Notes on designing a binder for a DUF2493 domain-containing protein

The target is a DUF2493 domain-containing protein; the chain used here may be only one domain of it.

Target sequence: MHIGFTGSQGGMTGAQKKVVQKLFESLTLKYPEEGIYLHHGDCVGADTEAHEMARAVGFLIFGHPPSNDSKRAFCEFDEVEEPYDYLYRNTRIVKSCEILIAAPKEYSERVRSGTWSTIRRGRKYKKKVLVVLPDGSVHKDGMLI

Starting binder, a 63-residue minibinder and the first template: NIEKKAKKLFKEEARVFKALDEEELKEELAFYKEVYEENKSEIAKIFIEELKEMIKEKKKANQ

Backbone model:
Amino acid sequence: MHIGFTGSQGGMTGAQKKVVQKLFESLTLKYPEEGIYLHHGDCVGADTEAHEMARAVGFLIFGHPPSNDSKRAFCEFDEVEEPYDYLYRNTRIVKSCEILIAAPKEYSERVRSGTWSTIRRGRKYKKKVLVVLPDGSVHKDGMLI
Amino acid sequence: NIEKKAKKLFKEEARVFKALDEEELKEELAFYKEVYEENKSEIAKIFIEELKEMIKEKKKANQ
């Protein structure tokens, strides 16, 4: 099972963290037999937070580093691909996953947000996209669940 | 190559950009300038060029 993650360099809210933690725990129960892989961009903030939560529940980590390392967290990975351009790297995360979990800092779908741009690509590539809003509410395909 | 990747990625966002008015396009331009400054993204540089052209076209349409 391959899970993609995207979120803000400023990190997640407490409500987002609780919900992402619960989502990861639920995935361990749903897919108990095989390894679960978290794919993230090795960015400071939400990527690092999701990385730590994924490690705590026993996920493997696939790193997708950007070619410019000024905002990299330099997490430890089980697998890593070569660095790519920031915008293309985000597309690589989406293509590599079956489920995309996104934690934007904005409530609205904003064209000028890197996280919301990645969400739109996930929808375009017909991935299962779960959006965890700053208040912790979860939306699948734009609907509250 | 980077230019081919950028053109493809830009086309995937083009429908959203085409729906924006001039002020909203200027906000998008400012965002991709920030992406370039923070990340040195060559793809963002190409987005900047394409958005500048779209803003010019919106200005002509409003004349």

The structures described here are computed models, and whether a replacement helps, hurts or leaves binding alone is likewise a computed judgement, not a measurement.

The first design makes the replacement E38→S. In the template, the binder's E38 sits near the end of helix 2 and only grazes the target's S70 and K71. After E38→S, the binder is predicted to show parity in affinity with the template, which stays as it is. The new S38 makes equally light contact, now with the target's N68 and S70. Probably little changes because the glutamate was doing little here to begin with.

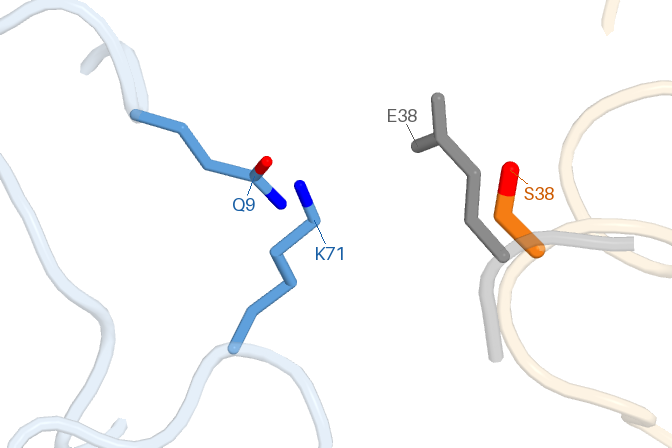
The E38→S replacement with the target's Q9 and K71, the old side chain in gray, the new one in orange and the target's residues in blue. These views use one predicted model apiece and draw its polar contacts as dashes; the discussion ignores those that don't recur across predictions.

The next design makes the replacement F31→P. The binder's F31 lies in the middle of helix 2, where its ring rests against the target's R112, S113 and G114. If F31→P goes ahead, the template is predicted to be much the better binder of the target, so it is kept. The model finds no reliable placement for the changed binder, which leaves no new contacts to read. A likely reason is that proline disrupts helices, and it also takes away the aromatic ring.

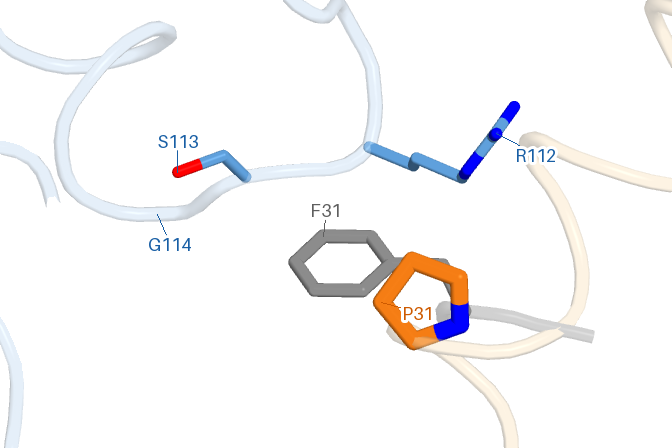
The F31→P replacement laid onto the earlier design's pose, with the target's R112, S113 and G114.

Now helix 1, and the replacement L9→D. The binder's L9 packs against the target's Y88 and T91, both on a target helix. The L9→D substitution is predicted to reduce affinity for the target severely, and the template stands. Again the modelled complex has no dependable pose. The probable problem is that a short, charged aspartate cannot replace leucine's greasy contact with the tyrosine.

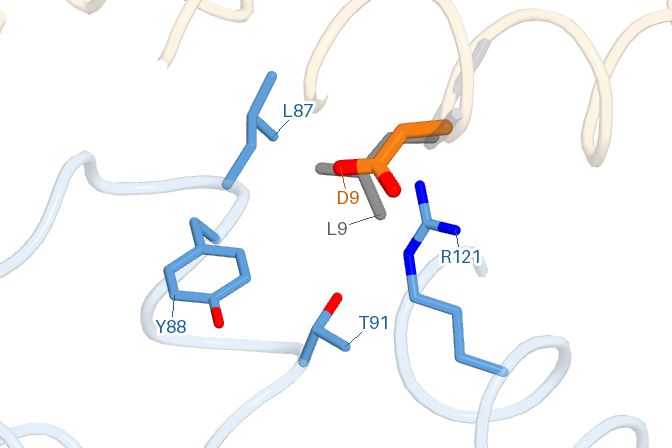
The L9→D replacement laid onto the earlier design's pose, with the target's L87, Y88, T91 and R121.

The following design makes the replacement E13→R, one helical turn further along. The binder's E13 forms a salt bridge with the target's R121. When E13→R is introduced, the complex with the target is predicted to be far weaker, and the template is retained. No trustworthy arrangement of the two chains emerges. Charge offers a simple explanation: the replacement removes an attraction to R121 and puts a second positive group in its place.

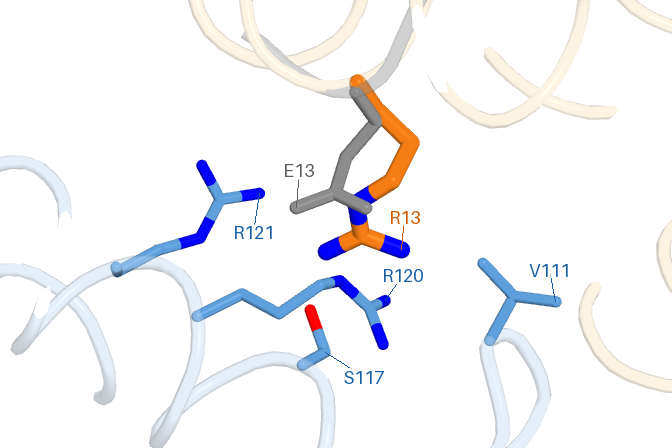
The E13→R replacement laid onto the earlier design's pose, with the target's V111, S117, R120 and R121.

Position 9 comes up again, this time with L9→V. The residue being replaced is the same leucine, in contact with the target's Y88 and T91, but the newcomer is also hydrophobic. After L9→V, the binder is predicted to show a large loss in affinity relative to the template, which therefore does not change. The pose is lost here too. Since valine is greasy but smaller, the likely lesson is that this spot needs leucine's size as well as its hydrophobic character.

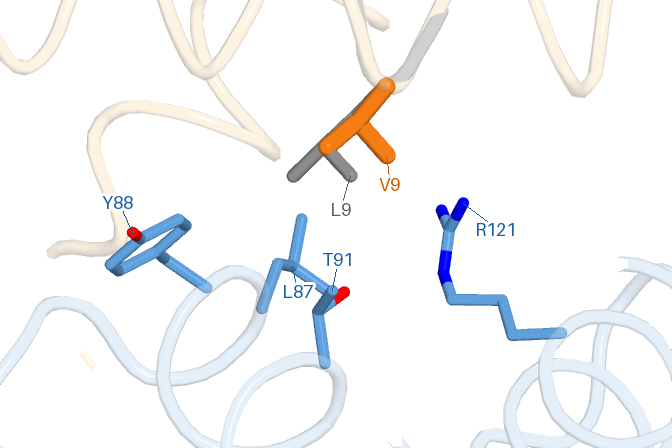
The L9→V replacement laid onto the earlier design's pose, with the target's L87, Y88, T91 and R121.

The next design makes the replacement I2→K at the start of helix 1. The binder's I2 packs against the target's D85, a loop residue. If I2→K goes ahead, the template is predicted to remain the better binder by a wide margin, and it is kept. The model cannot place the new binder with confidence. This is instructive, because lysine's positive charge might be expected to suit D85. It seems that losing a compact hydrophobic side chain costs more than the opposite charge returns.

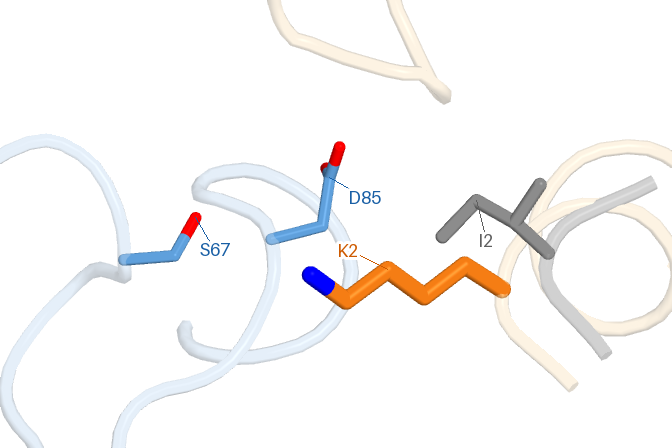
The I2→K replacement laid onto the earlier design's pose, with the target's S67 and D85.

At the end of helix 2, the next design makes the replacement N39→H. The binder's N39 packs on the target's Y86, and its backbone hydrogen-bonds to the target's N68. The N39→H substitution is predicted to enhance affinity for the target, so H39 joins the template. The new histidine still packs on Y86 and now hydrogen-bonds to the target's Q9, while the backbone bond to N68 is gone. Nearby, the binder's E38 settles against the target's K71. Histidine probably suits this place because its ring is both aromatic, like Y86, and polar.

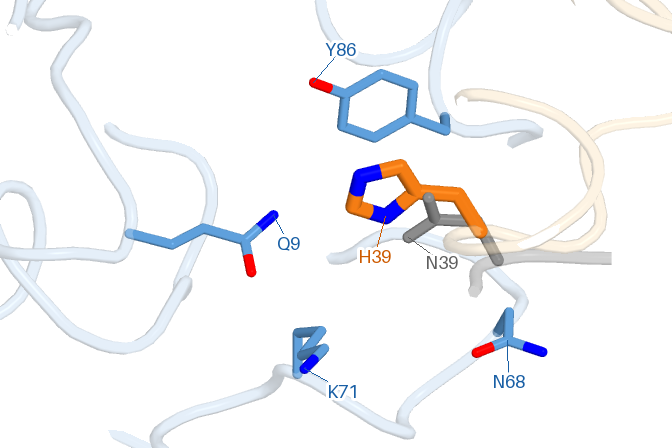
The N39→H replacement with the target's Q9, N68, K71 and Y86.

With H39 in the template, the same position is tested with H39→D. The histidine being replaced packs on the target's Y86 and hydrogen-bonds to its Q9. When H39→D is introduced, the complex is predicted to be much weaker, and the template keeps its histidine. No reliable pose survives. Aspartate is polar, but it is small, negatively charged and has no ring to lay against Y86, which may be why it fails.

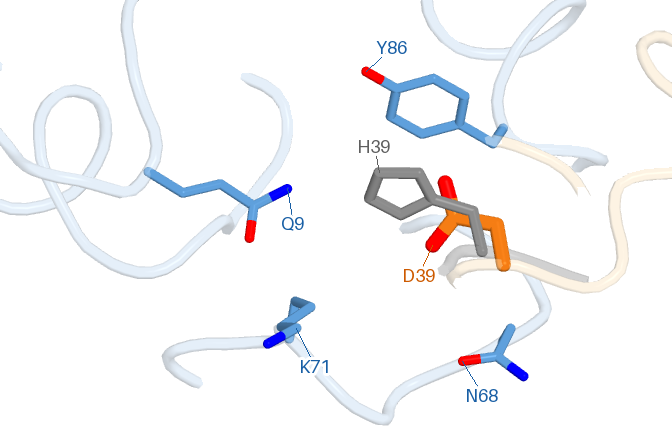
The H39→D replacement laid onto the earlier design's pose, with the target's Q9, N68, K71 and Y86.

A third option at this position is H39→I, which replaces the same contacts with Y86 and Q9 by a purely hydrophobic side chain. After H39→I, the binder is predicted to show a large loss in affinity relative to the template, so H39 stays. Here too the model gives no confident arrangement. Isoleucine can offer grease but neither an aromatic ring nor a polar group, so it seems that bulk alone is not enough beside Y86.

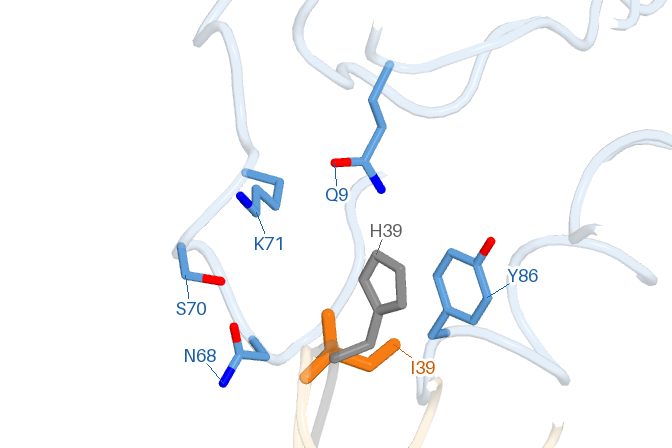
The H39→I replacement laid onto the earlier design's pose, with the target's Q9, N68, S70, K71 and Y86.

The next design returns to helix 1 with K8→D. The binder's K8 sits close to the target's K95, a pairing of like charges. If K8→D goes ahead, the template is predicted to be matched as a binder of the target, and it is left unchanged. The new D8 makes no steady contact with the target. Elsewhere, E38 no longer packs on K71 and H39 loses its hydrogen bond to Q9. Removing the like charge may help a little and these losses may hurt a little, but the contacts cannot settle the balance.

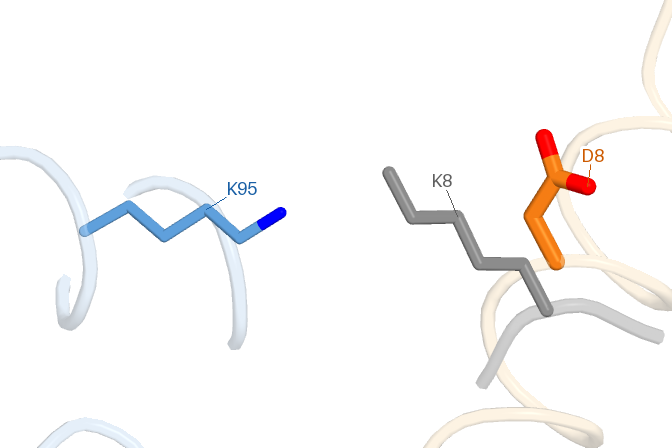
The K8→D replacement with the target's K95.

The following design makes the replacement A6→G, also in helix 1. The binder's A6 has no steady contact with the target. The A6→G substitution is predicted to enhance affinity for the target, and G6 enters the template beside H39. Yet G6 touches nothing on the target either, and the hydrogen bond from H39 to Q9 disappears. The contacts do not explain this gain. Glycine usually makes a helix more flexible, so the result is best remembered as an observation, not a rule.

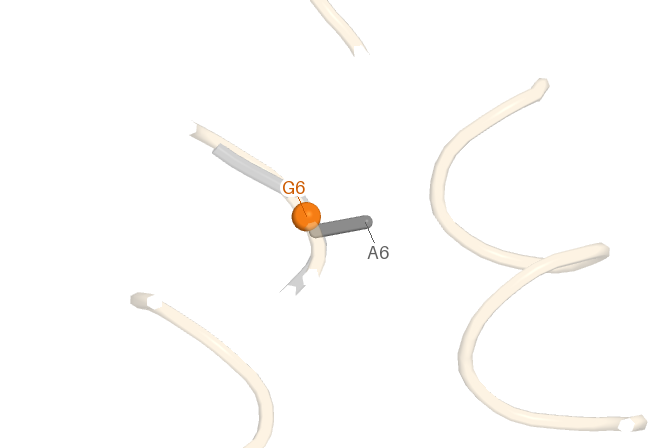
The A6→G replacement, which has no target residue close enough to be drawn.

The next design makes the replacement K40→D in the loop after helix 2. The binder's K40 packs on the target's N68. When K40→D is introduced, the complex is predicted to be weaker, and the template is kept. D40 only brushes N68. The binder's E38 gains a salt bridge with the target's K71, but E28 no longer packs on the target's R112. The shorter aspartate probably reaches N68 less well, and the new salt bridge does not make up the difference.

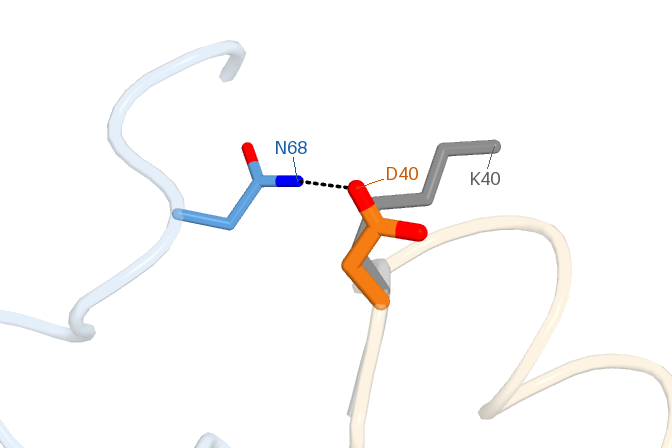
The K40→D replacement with the target's N68.

Position 31 is tested again, now with F31→Y. In the current template the binder's F31 packs on the target's R112, S113, G114 and S117. After F31→Y, the binder is predicted to show a large loss in affinity relative to the template, so the phenylalanine remains. Surprisingly, Y31 packs on the same four residues. The one listed loss is a salt bridge between the binder's E13 and the target's R120. That hardly accounts for so large a drop; perhaps the tyrosine's added hydroxyl is poorly accommodated.

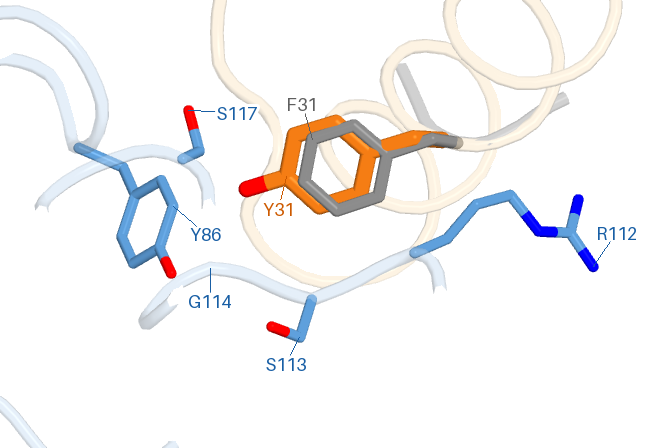
The F31→Y replacement with the target's Y86, R112, S113, G114 and S117.

The next design makes the replacement E38→L. In the current template the binder's E38 does more than it did at the start: it hydrogen-bonds to the target's Q9 and packs on K71. If E38→L goes ahead, the template is predicted to be the better binder of the target, and E38 is kept. L38 merely skims S70, although H39 recovers a hydrogen bond to Q9. Leucine can neither hydrogen-bond through its side chain nor pair with a lysine's charge, which is the likely cost.

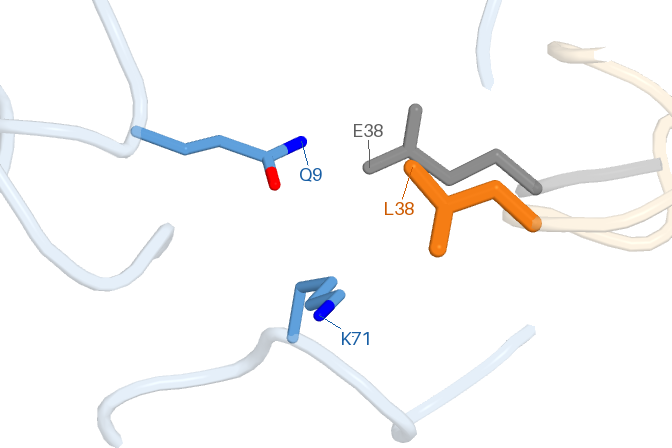
The E38→L replacement with the target's Q9 and K71.

Towards the end of helix 1, the next design makes the replacement V16→D. The binder's V16 has no steady contact with the target. The V16→D substitution is predicted to enhance affinity for the target, and D16 joins H39 and G6 in the template. The new aspartate forms a salt bridge with the target's K124, and E38 forms one with K71. Opposite charge meeting K124 is the natural explanation, though the change at E38 may share in the effect.

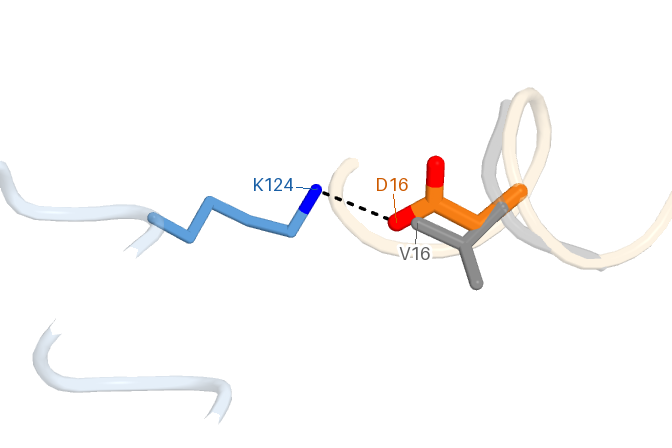
The V16→D replacement with the target's K124.

The next design makes the replacement I43→M in helix 3. The binder's I43 packs on the target's D85, L87 and Y88, and its backbone hydrogen-bonds to D85. When I43→M is introduced, the complex is predicted to be weaker, and the template keeps I43. M43 preserves all of those contacts, but the binder's L9 shifts its packing from Y88 to L87. Methionine is longer and more flexible than isoleucine, so it may fill the same space less neatly and disturb its neighbour.

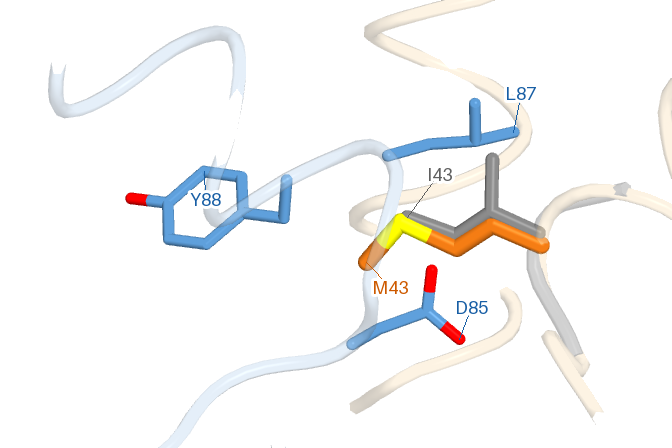
The I43→M replacement with the target's D85, L87 and Y88.

The overall best is therefore the template carrying N39→H, A6→G and V16→D, predicted to bind far better than the starting binder.

Final binder: NIEKKGKKLFKEEARDFKALDEEELKEELAFYKEVYEEHKSEIAKIFIEELKEMIKEKKKANQ

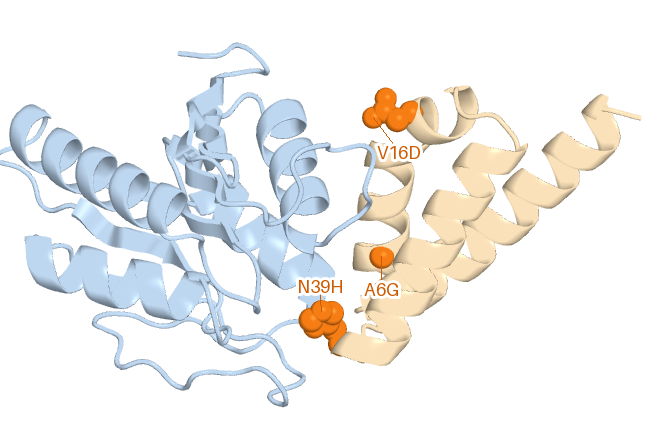
The whole final complex, with the target in pale blue, the binder in pale orange and the side chains that differ from the start shown as orange spheres.

What does this target want from a binder? The predictions favor a hydrophobic core flanked by acids. Around the target's D85, L87, Y88 and T91, they favor isoleucine at positions 2 and 43 and leucine at position 9; lysine at 2, valine or aspartate at 9 and methionine at 43 all score as losses. Against R112 to S117 they favor phenylalanine at 31, and neither proline nor even the closely related tyrosine is a substitute.

Beside Y86, position 39 favors histidine over asparagine, aspartate and isoleucine. Its hydrogen bond to Q9 comes and goes and is absent from the final model, so packing on Y86 is the steadier part of its role.

The target's R121 and K124 call for negative charge, supplied by E13 and D16; arginine at 13 is to be avoided. Position 38 tolerates serine in the starting binder, but once glutamate engages Q9 and K71, leucine is predicted to be worse. At position 40, lysine is favored over aspartate near N68. Position 8 appears indifferent to a change from lysine to aspartate, and the benefit of glycine at position 6 remains unexplained.